Q: What is the target, and where does the binder sit?

A: The target is protein FAM136A from Anatidae. A 71-residue minibinder lies against a helical site where hydrophobic side chains mix with glutamines and acidic residues.

Q: The target sequence is: MAEEAQGRVQAAVESAVQELERDSIRGMQGAMFRCSARCCENSTASMQQVQQCIERCHAPLAQAQAIVTGELERFQDRLSRCTLHCNDKAKDALEAGGTEARVRAQLDACVAACGDDHLRLIPAMAKKMKDSLAALRQ

The starting binder is: SLLVIWQVLQYFQNDPEEAEEKLREAREAGEIDEAVAKALRRMLRKRPDIPPELRRFMEEVIREYEERVAQ

Backbone model:
């Protein structure tokens, strides 16, 4: 039950990231390469100036990648806090005299609910990332 | 690919051997780039709860990337 719910979250996040990479990141990467190629066409620039020009071309893509990793980190932190709460409740139940079998079943159900709750958040997270990346491309 | 960062994030606490395997697969596939290396370094800095063996492997992956780009 918990394993199945966590697997659905894993697959949904992977799908959202793949879509974002295909729909937004790949285009930004192409723009970065075209920008870099233009830097190399300046026949009066020193090689140091060309390298500095290329470094500036990489900034939008780097910003986009940082946004995505930041959102993934925040999502995982939220999910981890939910599962940590489940573990705390299981520990309390054991101290209150619950059997290991019953407490294990309750823990499993609690962690599965964390997965299901967070699964519902993925469309909003994907939209937020997509909107944030679109703002960079302007 | 940023998918490797998600894979590490989901496994590092409860199954660090799986996180290491995902990183190893990404390294063999040539998927460790600047974005991934920066994200791994950020994780190492922010997350003291990364198990010691996984932390050492993450540092190795970052070091190998940095040596590659310095050549």
């Amino acid at each position: 039950m918990a394993e199945e719910a966590q697997g659905r979250v894993q697959a949904a996040v992977e799908s959202a990231v793949q879509e974002l990479e295909r729909d937004s990141i790949r285009g930004m990467q192409g723009a970065m390469f075209r920008c870099s190629a233009r830097c190399c066409e300046n026949s009066t620039a020193s090689m140091q100036q060309v390298q500095q020009c290329i470094e500036r071309c990489h900034a939008p893509l780097a910003q986009a990648q940082a946004i995505v990793t930041g959102e993934l980190e925040r999502f995982q932190d939220r999910l981890s806090r939910c599962t940590l709460h489940c573990n705390d409740k299981a520990k309390d139940a054991l101290e209150a005299g619950g059997t290991e079998a019953r407490v294990r079943a309750q823990l499993d159900a609690c962690v599965a609910a964390c997965g299901d709750d967070h699964l519902r958040l993925i469309p909003a997270m994907a939209k937020k990332m997509k909107d944030s990346l679109a703002a960079l491309r302007q | 690919s940023l998918l490797v960062i998600w894979q590490v994030l989901q496994y590092f606490q409860n199954d660090p051997e799986e996180a290491e395997e995902k990183l190893r697969e990404a390294r063999e596939a040539g998927e460790i780039d600047e974005a991934v290396a920066k994200a791994l370094r950020r994780m190492l800095r922010k997350r003291p709860d990364i198990p010691p063996e996984l932390r050492r492997f993450m540092e190795e992956v970052i070091r190998e990337y940095e040596e590659r780009v310095a050549q």

What are the comparisons based on?

A: All structures and outcomes are computed, with no experimental confirmation. Each trial modifies the parent, the best design so far, and its replacements carry forward only if it improves on that parent.

Q: Which direction does predicted affinity move with S1A+Q10K?

A: Downward. Binder S1 hydrogen-bonds to target E21, which alanine's side chain cannot do. K10 keeps the hydrogen bond to target Q10, but binder W6 loses target Q76. Either loss may contribute.

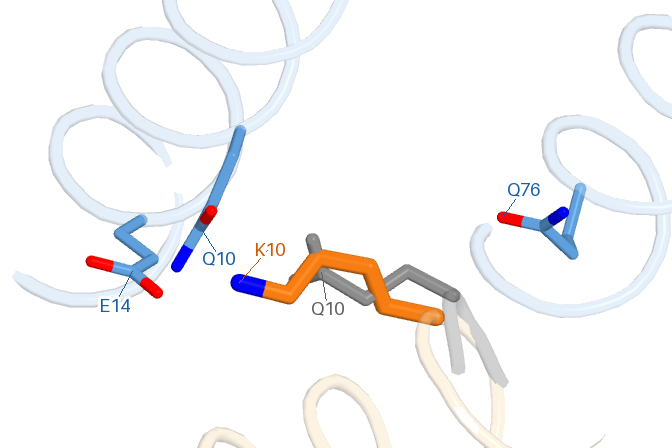
Q10K near target Q10, E14 and Q76, with the old side chain gray, the new one orange and target residues blue. The close-ups each come from a single predicted structure, whose polar contacts are dashed; the text counts only contacts that most of the models share.

Q: With L2I+L3A+R42H, is modelled binding tightened or loosened?

A: Greatly loosened, with no reliable placement. In the parent, L2 rests on target V68, L3 covers target E14, V17 and Q18, and R42 pairs with target E73. Packing and charge pairing may both suffer.

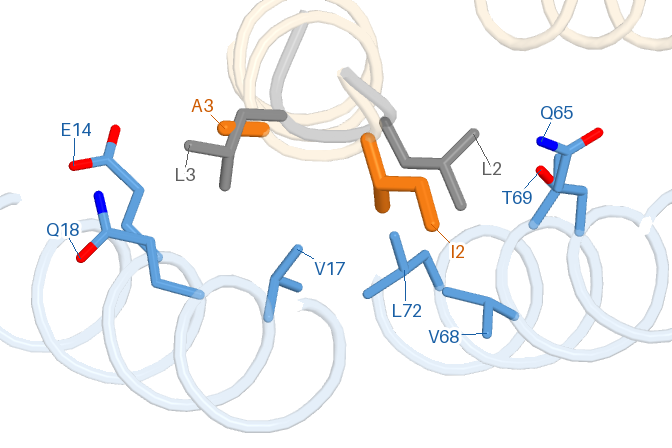
L2I+L3A near target E14, V17, Q18 and V68.

Q: Does Y11L+R42L show enhanced predicted affinity over the parent?

A: No, sharply diminished, and the pose is uncertain. Binder Y11 only grazes target Q10, so the likelier cause is that leucine cannot reproduce R42's salt bridge to target E73.

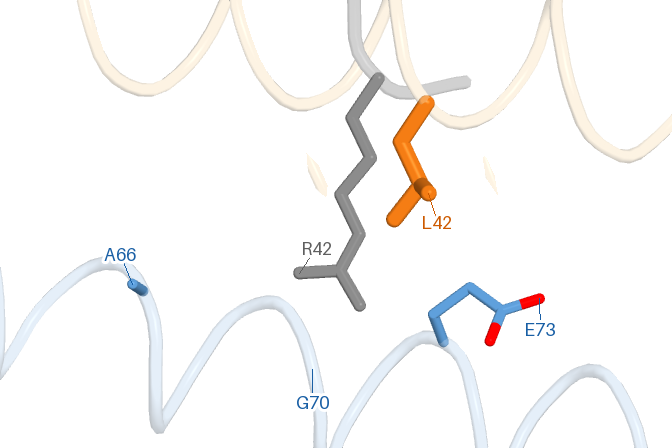
R42L near target A66, G70 and E73.

Q: Tell me what L9G+Y11H+R42H does to computed affinity.

A: Lowers it. Glycine gives up L9's packing against target L72, E73 and Q76, and may destabilize the helix. H42 holds target E73 by a hydrogen bond instead of a salt bridge, while binder position 11 stays marginal.

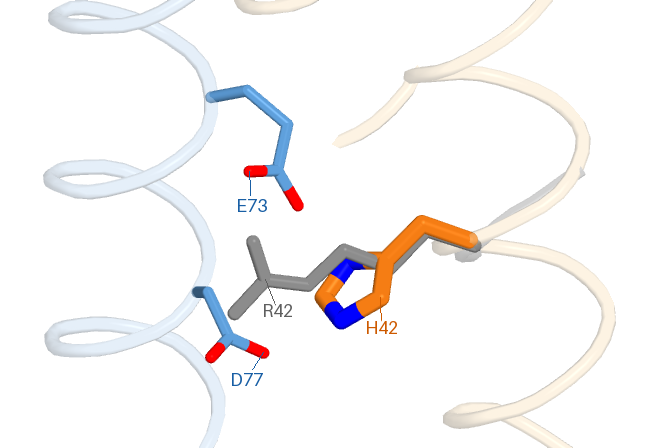
R42H near target E73 and D77, with the old binder overlaid on the new pose.

Q: Which way does predicted affinity move with S1Y+L3K+Q10T?

A: Steeply downward, leaving no dependable pose. The parent's S1 and Q10 hydrogen-bond to target E21 and Q10, respectively. Both change, and lysine may be poorly suited to L3's place against hydrophobic target V17.

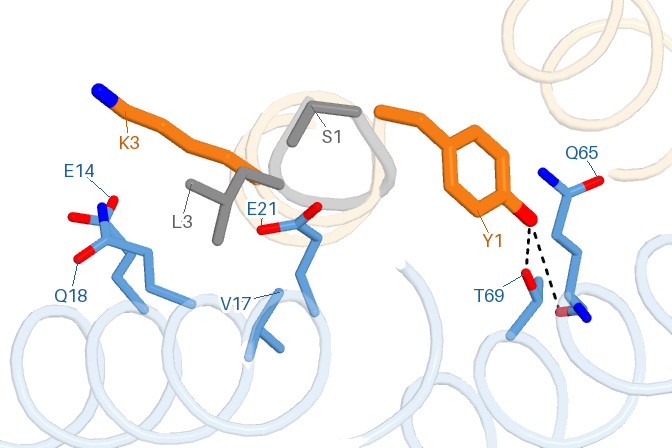
S1Y+L3K near target E14, V17, Q18 and E21.

Q: Does K38R+R47Y tighten or loosen modelled binding?

A: Tightens it greatly, making this the parent. In the binder's loop, Y47 trades arginine's salt bridge with target D77 for hydrogen bonds to target E73 and D77, and packs against that E73. R38 reaches target A62, where K38 has no lasting contact. Either replacement could supply the gain.

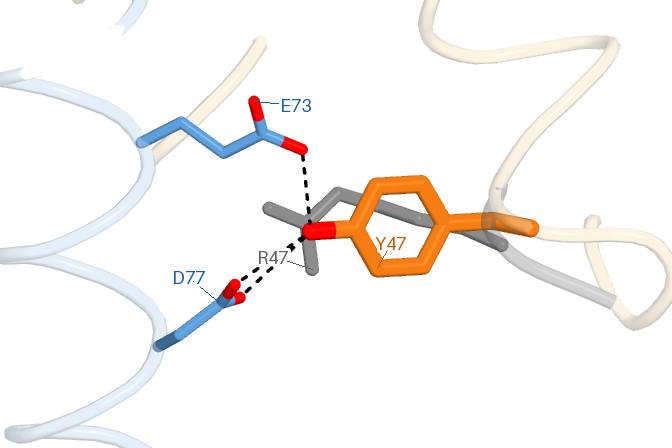
R47Y near target E73 and D77.

Q: Is predicted affinity enhanced with F12Q+Y47R?

A: No, diminished. R47 recovers its salt bridge to target D77 but gives up tyrosine's contacts with target E73. Binder position 12 has no steady contact either way, suggesting that the ring and hydroxyl serve better here than a charge.

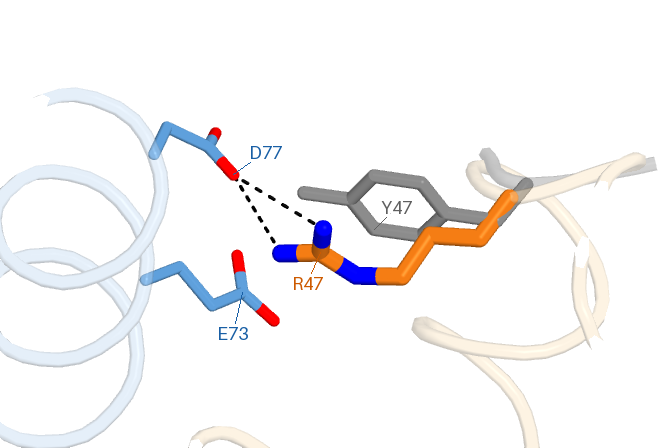
Y47R near target E73 and D77.

Q: Tell me what Q10M+A35P does to expected affinity.

A: Lowers it sharply. M10 abandons the hydrogen bond to target Q10 and leans on target V13 and E14. Proline loses A35's contact with target Q65 and may distort the third helix. The pose shifts, and binder L2 leaves target E21 and I25.

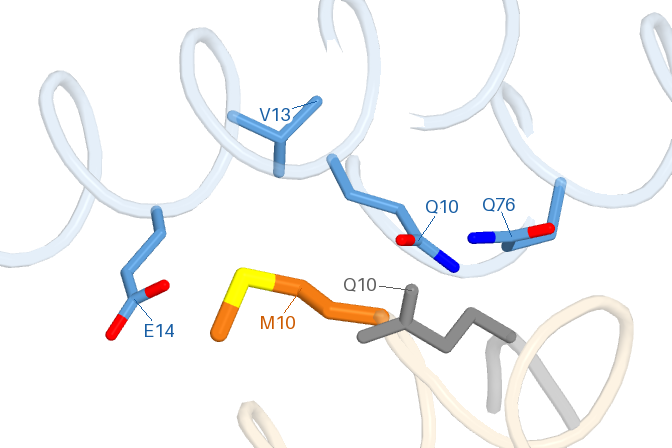
Q10M near target Q10, V13, E14 and Q76.

Q: Where does predicted affinity go with Q13I+E18V+R42H?

A: Far downward. I13 loses glutamine's hydrogen bond to target D77, and H42 exchanges the salt bridge with target E73 for a hydrogen bond and packing. Binder position 18 makes no steady contact. A weaker hold on both acids may be responsible, though binder L2 also loses target E21 and Q65.

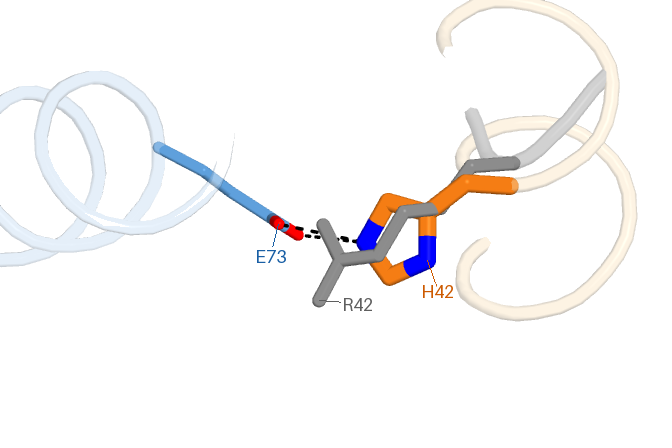
R42H beside target E73.

Q: With Q10F+Q13I, is modelled binding tightened or loosened?

A: Tightened, by the look of it, and this becomes the parent. F10 gives up a hydrogen bond but lays its ring against target Q6 and Q10, while binder W6 and Q7 gain hydrogen bonds. I13 again loses the bond to target D77, so phenylalanine seems the likelier contributor.

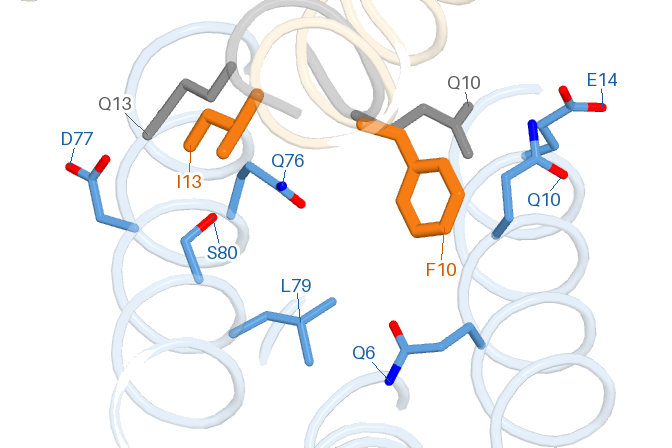
Q10F+Q13I near target Q6, Q10, D77 and S80.

Q: Does I5Q+L9H show enhanced computed affinity?

A: No, greatly diminished, without a credible pose. The parent's I5 brushes target T69, and its L9 sits against target L72 and E73. More polar side chains probably fit this packing face poorly.

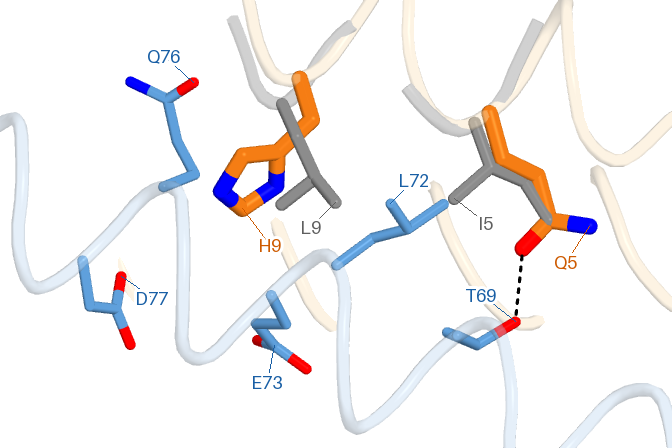
I5Q+L9H near target T69, L72, E73 and Q76.

Q: Tell me what L2S+K46Q does to predicted affinity.

A: Lowers it severely, and placement becomes uncertain. Serine is probably too small and polar to replace L2 against target I25, Q65 and V68. Glutamine also lacks the charge for K46's salt bridge to target D77.

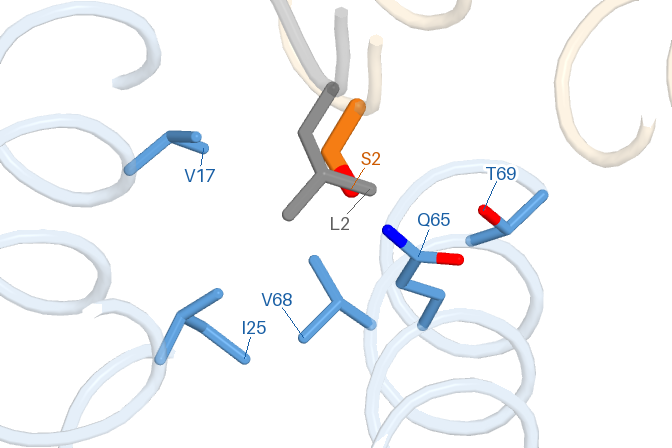
L2S near target V17, I25, Q65 and V68.

Q: Which direction does computed affinity take with L3F+Y47R?

A: Downward. F3 simply keeps leucine's contact with target E14. Binder position 47 switches its hydrogen bond from target D77 to Q76, and binder K46 loses its salt bridge, which may explain the decline.

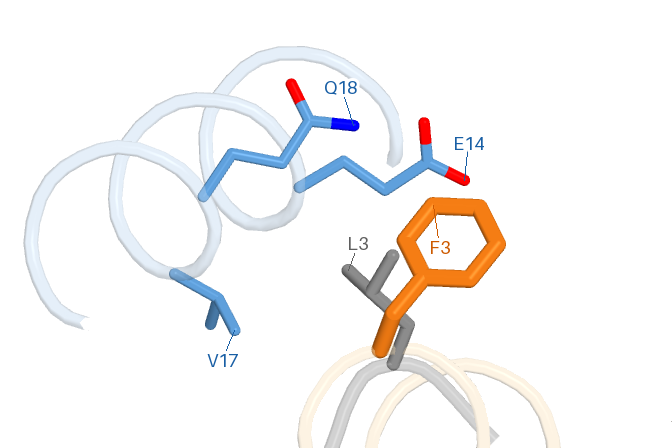
L3F near target E14, V17 and Q18.

Q: Is predicted binding tighter or looser with L2V+F10L+N14A?

A: Much looser, with no trustworthy pose. Valine may fall short of L2's reach to target I25 and V68, and leucine lacks F10's flat face for target Q6 and Q10. The parent's N14 only skims target T83.

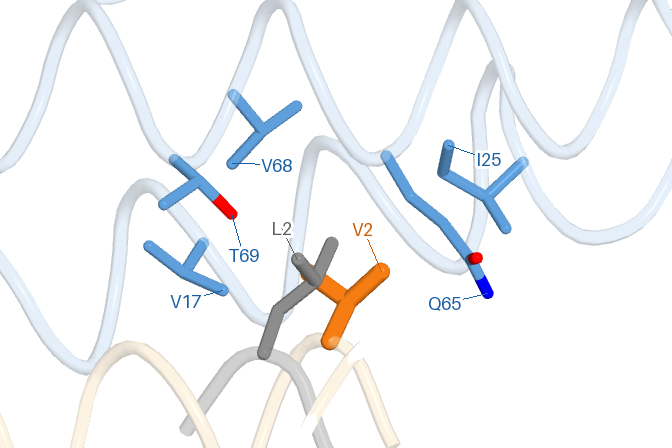
L2V near target V17, I25, Q65 and V68.

Q: Does F10Q+A35V enhance modelled affinity over the parent?

A: No, it is greatly diminished. Binder position 10 loses target Q6, and binder W6 loses its hydrogen bond to the target backbone. V35 keeps alanine's contact with target Q65. This points toward the missing ring, although valine's bulk could also matter.

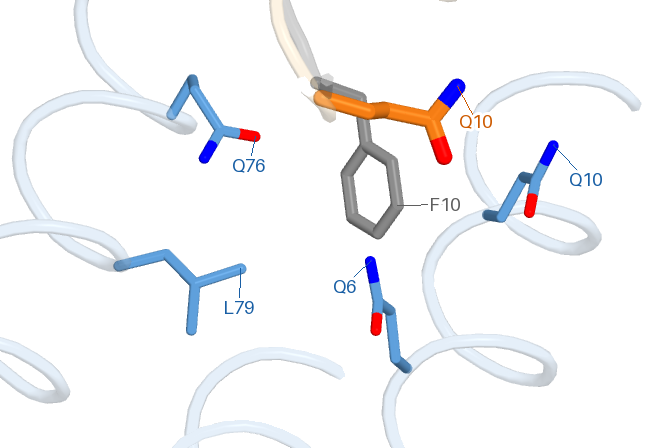
F10Q near target Q6, Q10, Q76 and L79.

Q: Tell me what I5T+K46H does to expected affinity.

A: Lowers it steeply. Shorter and mostly neutral, H46 loses lysine's salt bridge to target D77, a plausible cause. T5, like isoleucine, only grazes target T69, while binder L2 and A35 both lose target Q65.

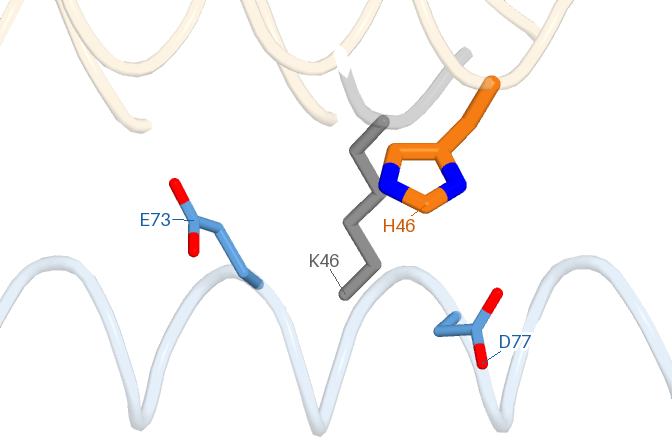
K46H near target E73 and D77.

Q: Which way does predicted affinity move with F10W+Y11M?

A: Far downward. W10 keeps phenylalanine's partners and adds target V9 and L79, plus a hydrogen bond to target Q10. M11 remains marginal, and binder Q7 loses its bond to target E14. These contacts do not explain so large a drop.

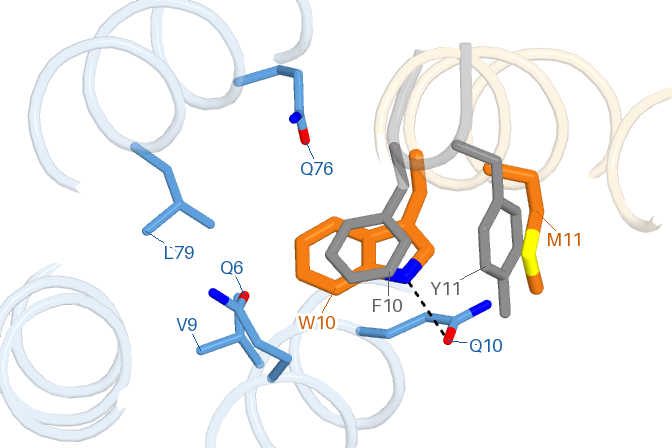
F10W+Y11M near target Q6, V9, Q10 and L79.

Q: With F12A+R42H+A70R, is modelled binding tightened or loosened?

A: Tightened, and all three carry forward. H42 loses the salt bridge but still packs against target E73, and now hydrogen-bonds to target D77. Binder R38 pairs with target E73 in this design, perhaps covering for R42. Binder positions 12 and 70 have no steady contact before or after. R42H also appears in three losing trials, so its effect may depend on its surroundings.

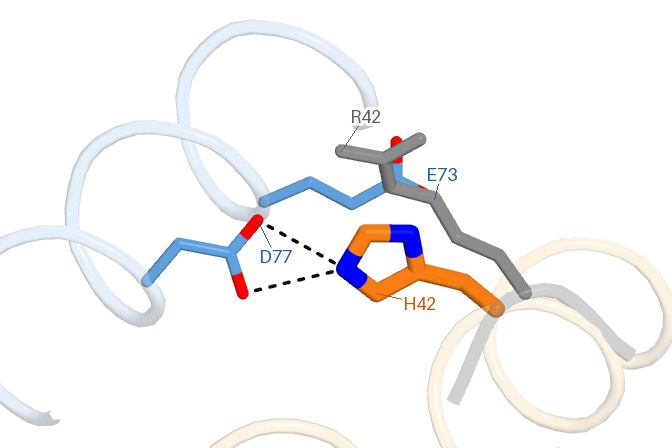
R42H near target E73 and D77, with the old binder overlaid on the new pose.

Q: Which design is best overall?

A: The one carrying Q10F+F12A+Q13I+K38R+R42H+R47Y+A70R, predicted to bind far better than the start: SLLVIWQVLFYAINDPEEAEEKLREAREAGEIDEAVARALRHMLRKYPDIPPELRRFMEEVIREYEERVRQ

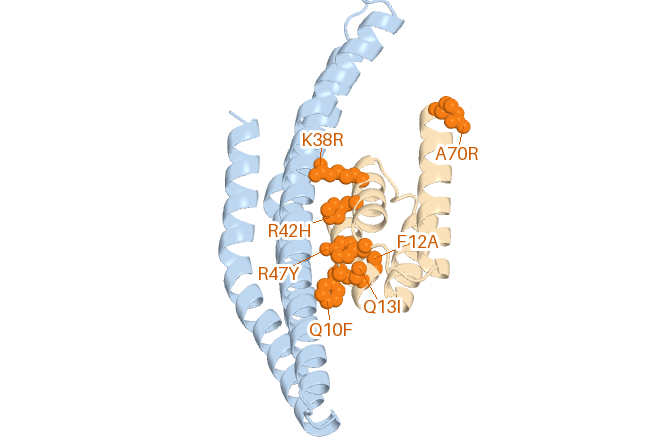
The final complex, with the target pale blue, the binder pale orange and side chains that differ from the start as orange spheres.

Q: What does this target want from a binder?

A: The predictions favor a hydrophobic face on the binder's first helix. L2 reaches target V17, L20, I25 and V68; W6 lies against target V13, L72 and F75; and L9 covers target L72. L3 and I5 flank them, and phenylalanine at position 10 meets target Q6 and Q10.

They also favor positive charges and hydrogen-bond donors around target E73 and D77, supplied by binder R38, H42, K46 and Y47.

They disfavor smaller or polar side chains at binder positions 2, 3, 5 and 9, proline in the third helix, and removing a salt bridge without compensating contacts. Every trial combines replacements, so these preferences at single positions remain inferences.